# Fitting a three-helix minibinder to a greasy, mostly helical surface

The surface this binder covers is built mostly from helices and is largely greasy, with charged and polar residues scattered among the hydrophobic ones. It belongs to the Bacteriophage T5 Orf172 DNA-binding domain-containing protein of the fungus *Favolaschia claudopus*, and the sequence shown may be only one domain of it. The binder is a 65-residue minibinder made of three helices. All structures and binding outcomes here are computed predictions; none was measured.

Target sequence: MSPQCAARLLARVARQLPRHQSTRYSTTYTLGRVYNALAARPSRSDRPGLVYWLRMQHRSGLVEWKAGRTDNMQRRLRQWRRQCPGCRITVVDKVRTRYAKKLERCLHLCLKTSDAWKVPSACEACRVLHREKFEVGRFGGITKALNVTRLLRDIVDM

Starting binder sequence: VDEFFLFLLILLAHAVKEKGKRNGISKKEVKKKLKKLIKSFKKTFGDDFGDFLENVLDDLDEDDQ

Modelled complex:
């Protein structure tokens, strides 16, 4: 698909929708970044691995969602449990991919564009500044986030 | 969620077409992947968005003759 075809498609869809509020970037610009990340060749350093979702339940009742990548889920889960010992941490999904760095990047861009990305804040359990936390309610819920992750994987692995 | 996901799926469909062409995937297999993508989208986000997307993609295919 040529860039002109992509631009024509976005222009056609935009004309069919009411004007929208931009947060930091316009929806068209940030969606362009998602497309470019999907269409680009993977980095030569990219490796097969997992993109995972965690549910982190704090003693206060606060629930946070994290999405990341790893080549070893058990090792990564032990690291998280060591980092945040007062938190109940559950692996909600792990998605195998040929290009773990690319899939993680595409997922994070998608979540940021949808305003599902949380500003980094100190963890209630360990007081460390955690990044890659997500407001899945603003994305339409965890089930939709998991399904989008797998949709992205199917394209990334083509 | 509504407009964002429509835009997202349109871009995913174009990414499937572009990667299929670049990687030498047959037009038949690309069409199969697009149908699966649309089916998965309807299941995740509801039939109304999926039907709208199919109409938009059909219009653009006609323009791309």
């Amino acid at each position: 698909m040529s860039p002109q075809c992509a631009a024509r498609l976005l222009a056609r869809v935009a004309r069919q929708l009411p004007r929208h509020q931009s947060t930091r970037y316009s929806t068209t610009y940030t969606l362009g970044r998602v497309y470019n990340a999907l269409a680009a060749r993977p980095s030569r350093s990219d490796r097969p691995g997992l993109v995972y979702w965690l549910r982190m339940q704090h003693r206060s009742g606060l629930v946070e969602w994290k999405a990341g990548r790893t080549d070893n889920m058990q090792r990564r889960l032990r690291q998280w449990r060591r980092q945040c010992p007062g938190c109940r941490i559950t692996v909600v999904d792990k998605v195998r991919t040929r290009y773990a760095k690319k899939l993680e990047r595409c997922l994070h861009l998608c979540l940021k564009t949808s305003d599902a990305w949380k500003v980094p804040s100190a963890c209630e359990a360990c007081r460390v500044l955690h990044r890659e936390k997500f407001e899945v309610g603003r994305f339409g819920g965890i089930t939709k986030a998991l399904n989008v992750t797998r949709l992205l994987r199917d394209i990334v692995d083509m | 969620v509504d407009e964002f996901f429509l835009f997202l799926l349109i871009l995913l469909a174009h990414a499937v077409k572009e990667k299929g062409k670049r990687n030498g995937i047959s037009k038949k297999e690309v069409k199969k992947k697009l149908k699966k993508l649309i089916k998965s989208f309807k299941k995740t986000f509801g039939d109304d968005f999926g039907d709208f997307l199919e109409n938009v993609l059909d219009d653009l295919d006609e323009d791309d003759q």

Helix 1 of the binder supplied most of the starting interface. Its F4, F7 and L11 lay on a greasy stretch that included the target's L10, V13, L31 and Y35, while L12 and V16 reached the target's I155. Helix 2 placed T44 and F45 beside the target's K144, and helix 3 set L60 against the target's L9 and R12.

In each round, one or two swaps were made in the parent sequence, meaning the best-ranked design so far. A variant became the new parent only if it ranked higher.

## Round 1: T44D and F45Y

These neighbouring swaps at the end of helix 2 ranked lower than the parent sequence in the predictions, so neither was kept. In the parent, T44 touched the target's K144 and N147 and hydrogen-bonded to N147, while F45 lay against K144 and V148. D44 formed a salt bridge with K144 but lost N147, and Y45 held no lasting contact. One new charge pair may not have repaid those losses, though the two swaps cannot be separated.

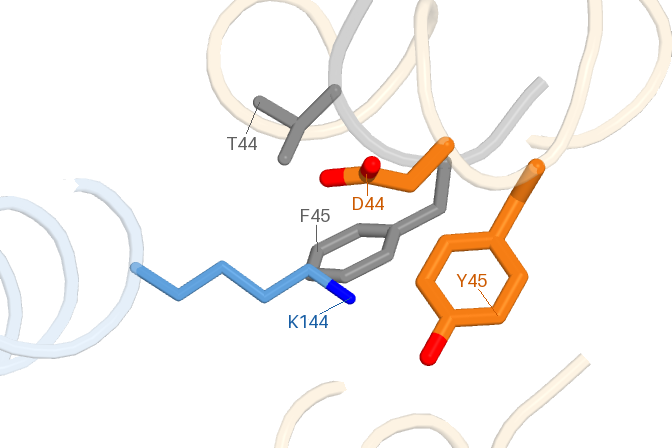
Close-up of T44D and F45Y beside the target's K144, with the old side chains gray, the new ones orange and the target's residue blue. Throughout, dashed lines are the polar contacts of just the one model drawn; only those that persist from model to model count as bonds in the text.

## Round 2: T44Y and D59S

T44Y on helix 2, paired with D59S on helix 3, ranked much lower, and the parent sequence stayed. Y44 touched the target's N147, R150 and L151, and its backbone, rather than its side chain, hydrogen-bonded to N147. Residue 59 only grazed the target's R12 before and after. The whole modelled pose shifted, and helix 1 lost contacts from E3, F4 and F7. Tyrosine is much larger than threonine, so crowding at position 44 is a plausible cause.

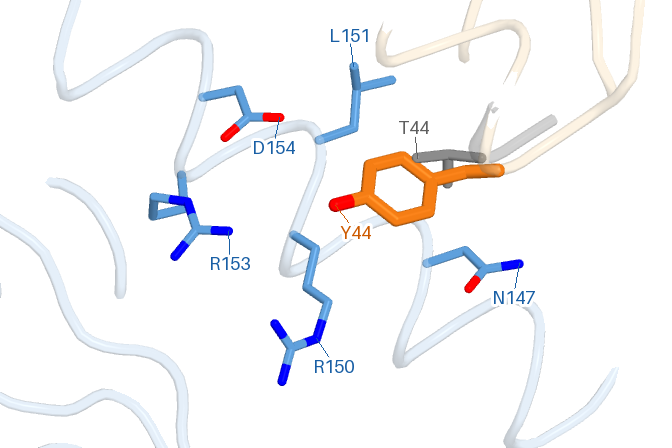
Close-up of T44Y with the target's N147, R150, L151, R153 and D154.

## Round 3: V16I and D59Q

With V16I on helix 1 and D59Q on helix 3, the design ranked level with its parent sequence, which was retained. I16 touched the same two target residues as V16 had, I155 and M158. Q59 lost the faint contact that D59 had made with the target's R12, and E3 lost its contact with the target's L17. Isoleucine is only slightly larger than valine and just as greasy, which fits the small effect.

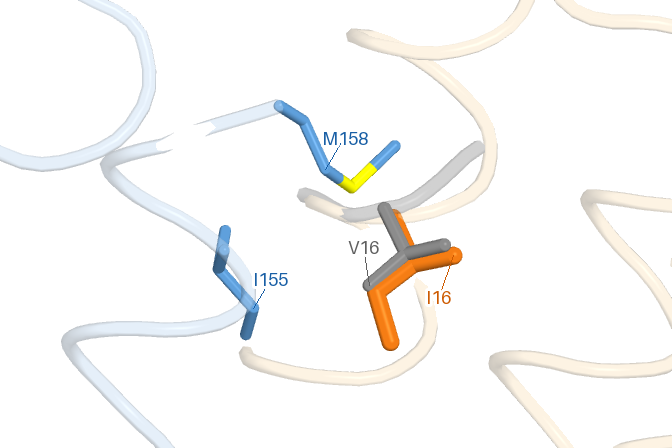
Close-up of V16I with the target's I155 and M158.

## Round 4: E3D and F52M

The next pair, E3D near the start of helix 1 and F52M on helix 3, ranked lower and was dropped. E3 had rested against the target's L17; the shorter D3 hydrogen-bonded to the target's T23 instead. F52 had covered the target's Q16, whereas M52 lay against L17. Each position exchanged one contact for another, so the contacts alone do not explain the drop.

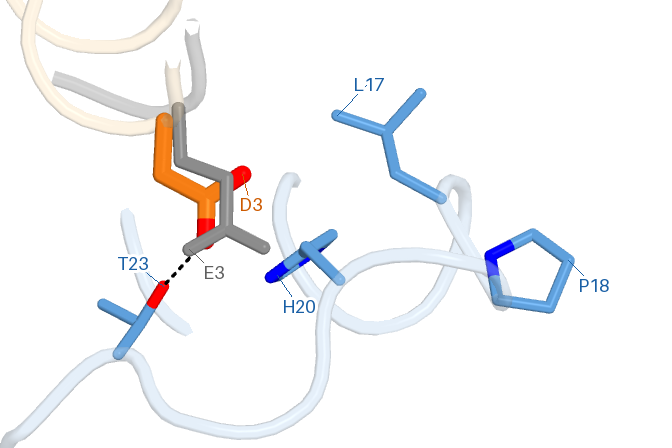
Close-up of E3D with the target's L17, P18, H20 and T23.

## Round 5: K21Y and L60M

K21Y on helix 1 and L60M on helix 3 together ranked lower, leaving the parent sequence in place. Residue 21 had no lasting contact with the target as either lysine or tyrosine. L60 had packed against the target's L9 and R12, and M60 held neither. That lost greasy contact is the likelier reason, although K21Y could have had an effect that the contacts do not show.

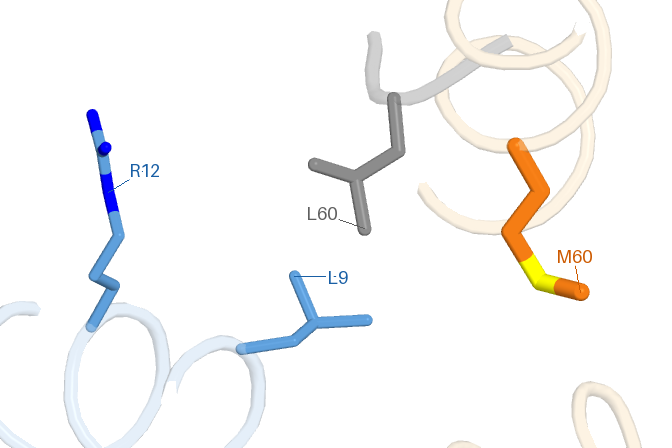
Close-up of L60M with the target's L9 and R12.

## Round 6: F5Y and F45L

F5Y on helix 1 and F45L on helix 2 ranked much lower as a pair, and neither went forward. F5 had packed against the target's F139. The side chain of Y5 hydrogen-bonded to the backbone of F139 and also touched K144. L45 lost F45's contacts with K144 and V148, and T44 lost its hydrogen bond to N147. The gain at position 5 evidently did not offset the rest; losing the aromatic ring at position 45 may have contributed.

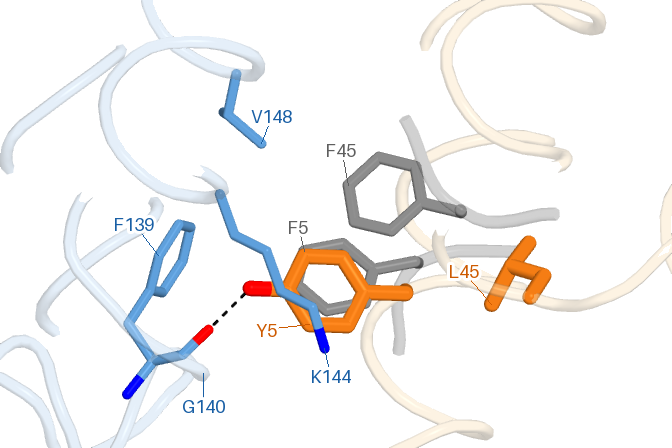
Close-up of F5Y and F45L with the target's F139, G140, K144 and V148.

## Round 7: N23L and F41A

N23L, near the end of helix 1, and F41A, on helix 2, ranked higher together, so both were carried into a new parent sequence. The side chain of N23 had hydrogen-bonded to the backbone of the target's M158; L23 packed against M158 instead. Residue 41 had no lasting contact in either form. A greasy side chain plausibly suits greasy M158, but F41A may have contributed too. Elsewhere, L12 gained the target's L152 and L60 gained V13, while L37, F45 and F52 each lost a contact.

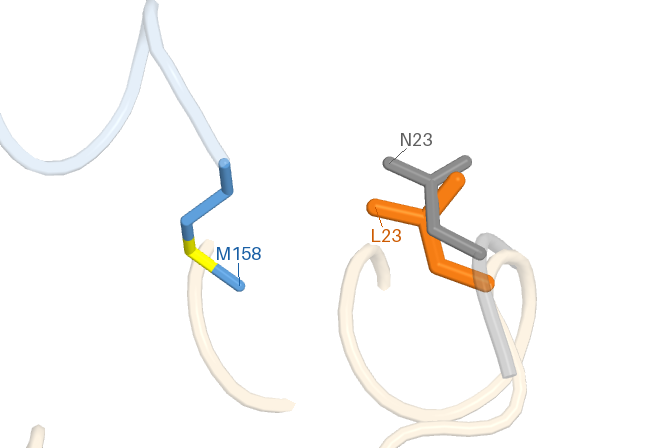
Close-up of N23L with the target's M158.

## Round 8: F7L and T44D

Tested on the new parent sequence, F7L on helix 1 and T44D on helix 2 ranked much lower and were not kept. F7 had touched the target's L10, V13, L17, T23, T28 and L31. The smaller L7 kept only V13 and L31 from that set and added A14. D44 merely grazed K144 and N147, without T44's hydrogen bond to N147. Both positions lost contact, so the blame cannot be divided between them.

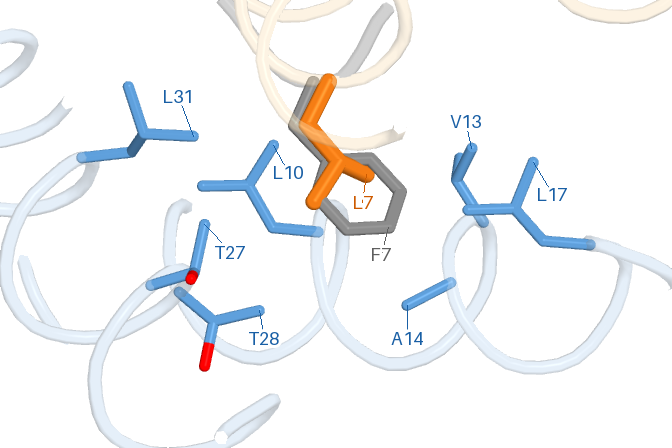
Close-up of F7L with the target's L10, V13, A14, L17, T27, T28 and L31.

## Round 9: V1M and L12F

V1M, in the loop at the start of the binder, and L12F, on helix 1, ranked higher, and both entered the parent sequence. L12 had packed against the target's L152 and I155. F12 kept those two and added L38, C110, V148 and L151. Residue 1 went from a faint touch on the target's Q21 to no lasting contact. A larger greasy side chain covering more greasy surface is the likely reason, though V1M was not tested separately.

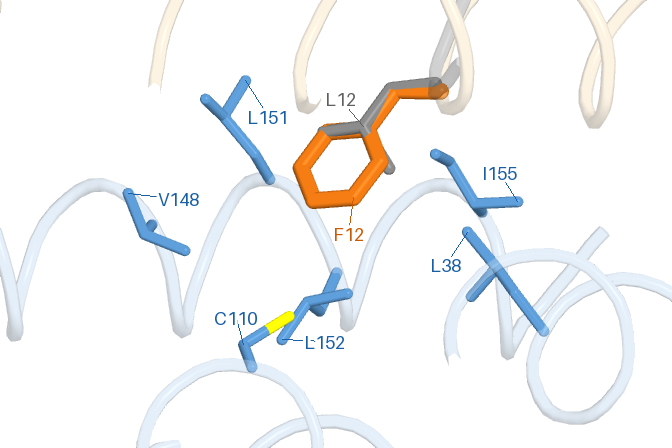
Close-up of L12F with the target's L38, C110, V148, L151, L152 and I155.

## Round 10: F7L and D63E

F7L returned, this time with D63E on helix 3, and the pair ranked lower, so the parent sequence was unchanged. L7 touched the same target residues as F7 had: L10, V13 and L31. D63 had only brushed the target's R12, and E63 did not hold even that. These small differences do not account for the result, although leucine does offer less greasy surface than phenylalanine.

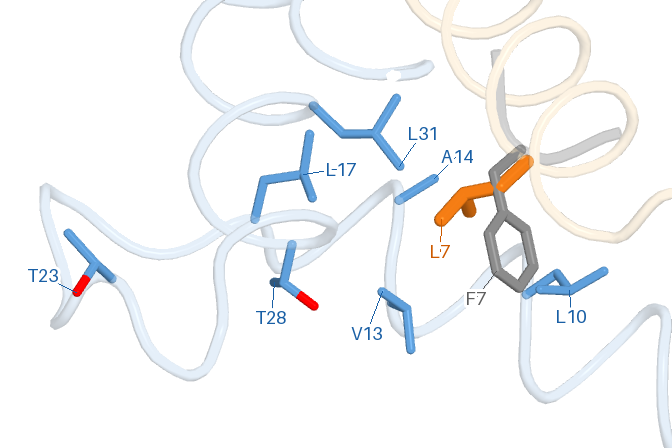
Close-up of F7L with the target's L10, V13, A14, L17, T23, T28 and L31.

## Round 11: K43D and F45Y

K43D and F45Y, close together on helix 2, ranked much lower and were set aside. In the parent, K43 had no lasting contact with the target, while F45 lay against K144. The variant's modelled pose was too uncertain to show what replaced them. K43D reverses a charge and F45Y adds a polar group, but neither can be singled out as the cause.

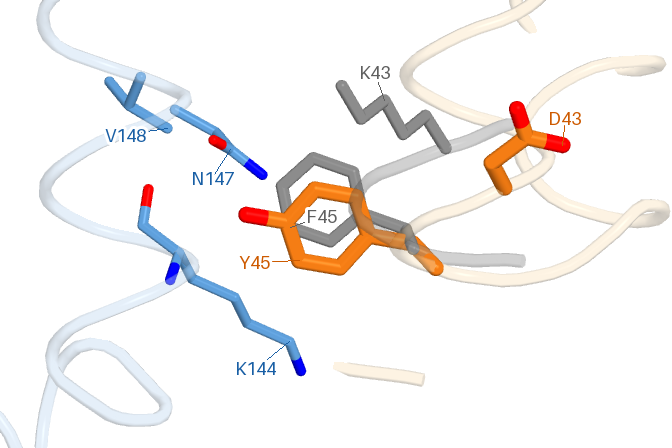
Close-up of K43D and F45Y, laid onto the earlier design's pose, with the target's K144, N147 and V148.

## Round 12: T44D and F45Y

The pair from the first round was tried on the newer parent sequence; it ranked much lower and was again left out. T44 still touched the target's K144 and N147, with its hydrogen bond to N147, and F45 still lay against K144. This time no reliable pose emerged, so the salt bridge modelled earlier cannot be assumed here. The pair ranked below its parent on both backgrounds, but the two swaps remain unseparated.

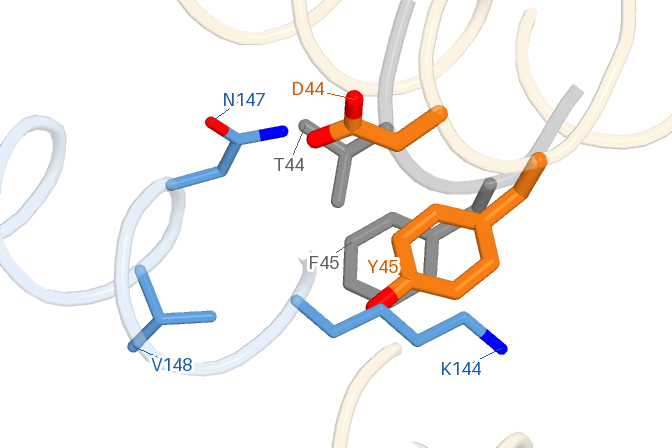
Close-up of T44D and F45Y, laid onto the earlier design's pose, with the target's K144, N147 and V148.

## Round 13: F4H and F7L

Two helix 1 swaps, F4H and F7L, ranked lower in the predictions, and the parent sequence held. F4 had packed against the target's L31, T113, S114 and F139. H4 kept only S114, gaining a hydrogen bond to it. L7 stayed on V13 and L31 but exchanged L10 for L17. Histidine is more polar than phenylalanine, so it probably suited the greasy L31 and F139 less well, with F7L as a possible second cause.

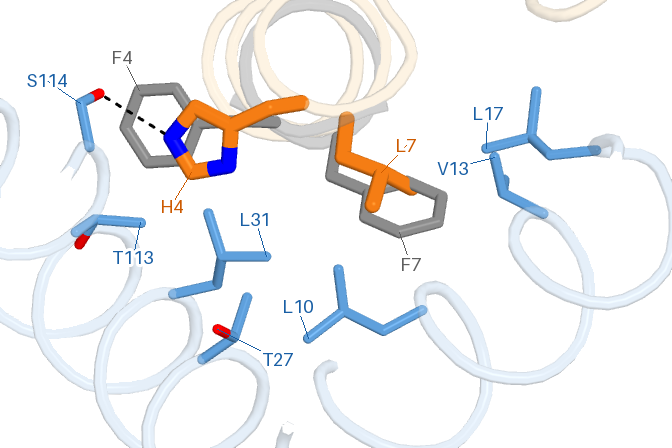
Close-up of F4H and F7L with the target's L10, V13, L17, T27, L31, T113 and S114.

## Round 14: L11N and V56L

L11N on helix 1 and V56L on helix 3 ranked much lower and were discarded. L11 had packed against the target's L10, L31 and Y35, and V56 against V13. No dependable pose was predicted for the variant, so its new contacts are unknown. Polar asparagine is a poor match for the greasy surroundings of position 11, which is a reasonable suspicion but not an isolated cause.

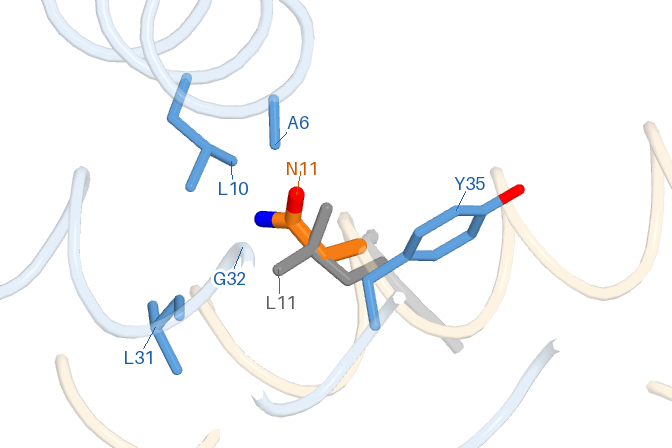
Close-up of L11N, laid onto the earlier design's pose, with the target's A6, L10, L31, G32 and Y35.

## Round 15: E3F and L8I

With E3F and L8I, both on helix 1, the design ranked much lower, and its parent sequence remained. E3 had only skimmed the target's L17, S22 and R24, while L8 had packed against L31 and C110. The variant's pose could not be trusted. E3F trades a charge for a bulky ring, whereas L8I keeps the same size and greasiness, but the contacts cannot show which mattered.

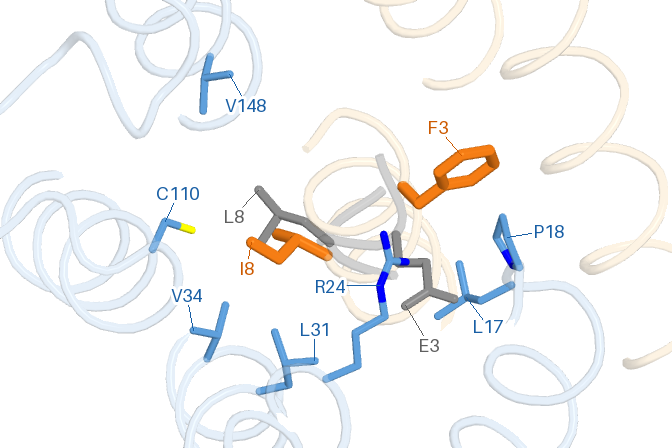
Close-up of E3F and L8I with the target's L17, P18, R24, L31, V34, C110 and V148.

## Round 16: L11I and L60V

L11I on helix 1 and L60V on helix 3 ranked level with the parent sequence and were not adopted. I11 kept the target's L10 and Y35 but lost L31. V60 kept L9 and lost V13. The binder's E18 gained a contact with the target's Y35. Both positions stayed greasy and kept part of their contact, which may be why the prediction barely moved.

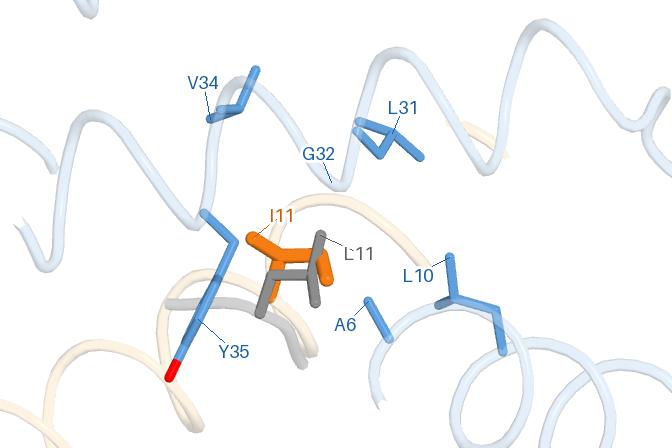
Close-up of L11I with the target's A6, L10, L31, G32, V34 and Y35.

## Round 17: F5Y and G20F

F5Y and G20F, both on helix 1, ranked much lower and were rejected. F5 had packed against the target's F139, and G20 had only grazed M158. The variant gave no trustworthy pose, so its contacts cannot be described. G20F puts a large ring where there was no side chain, but F5Y had also been part of a much lower-ranked pair before, so either could be responsible.

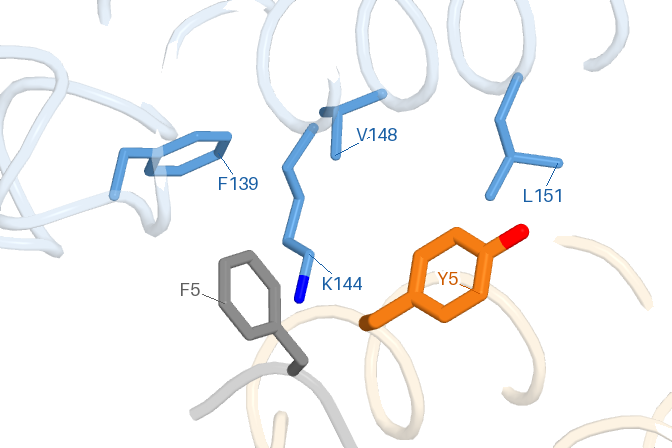
Close-up of F5Y with the target's F139, K144, V148 and L151.

## Round 18: F4W and L9V

F4W and L9V, again on helix 1, ranked much lower, and the parent sequence was kept. F4 had packed against the target's L31, T113, S114 and F139, while L9 had barely met L151. The modelled pose was again unreliable. Tryptophan is larger than phenylalanine and may not have fitted at position 4, but L9V was changed alongside it.

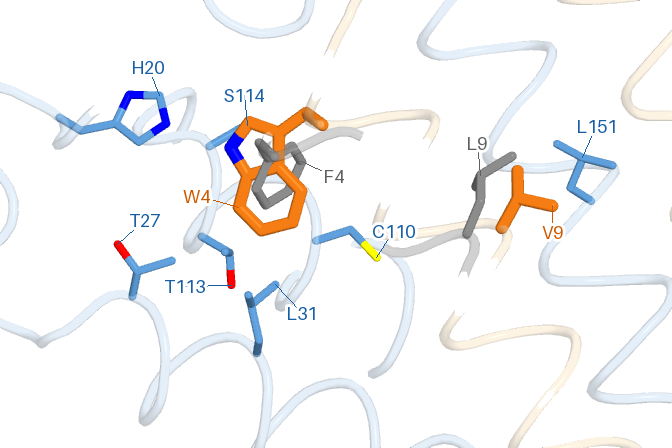
Close-up of F4W and L9V with the target's H20, T27, L31, C110, T113, S114 and L151.

## The resulting design

The highest-ranked design overall was the parent sequence established in round 9, carrying V1M, L12F, N23L and F41A. It ranked higher than the starting binder, and its predicted interface was confident.

Final binder sequence: MDEFFLFLLILFAHAVKEKGKRLGISKKEVKKKLKKLIKSAKKTFGDDFGDFLENVLDDLDEDDQ

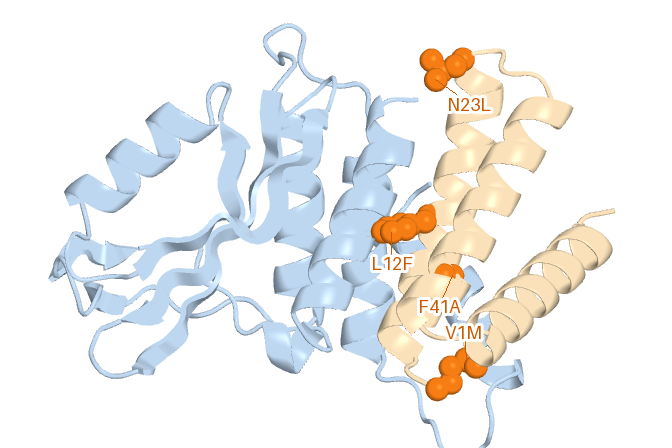
The whole final complex, with the target pale blue, the binder pale orange and the side chains that differ from the start shown as orange spheres.

## What this target wants from a binder

The predictions favor a greasy helix 1. F4, F5 and F7 did best as phenylalanine: every tested replacement ranked lower, though always alongside another swap. F12 covered a broad patch from the target's L38 to I155, and L23 covered M158; both arrived in higher-ranked pairs. Position 11 appeared to accept isoleucine, and position 16 isoleucine as well, while asparagine at 11 belonged to a much lower-ranked pair.

On helix 2, the predictions favor a small, polar threonine at 44, touching K144 and N147, beside an aromatic phenylalanine at 45. Aspartate or tyrosine at 44, and tyrosine or leucine at 45, appeared only in lower-ranked pairs. On helix 3, position 60 seems to need a greasy side chain that keeps its hold on the target's L9: valine did so and ranked level, while methionine did not and ranked lower.

Polar contacts support this greasy core. In the final model, K19 and R22 hydrogen-bonded through their side chains to the target's backbone, and K36 formed a salt bridge with D154; none of the three was varied. The predictions advise against giving up greasy contact for a single new polar one, as with F4H, and against assuming that an acid near K144 will help. Because swaps came in pairs, testing each alone would be the natural next step.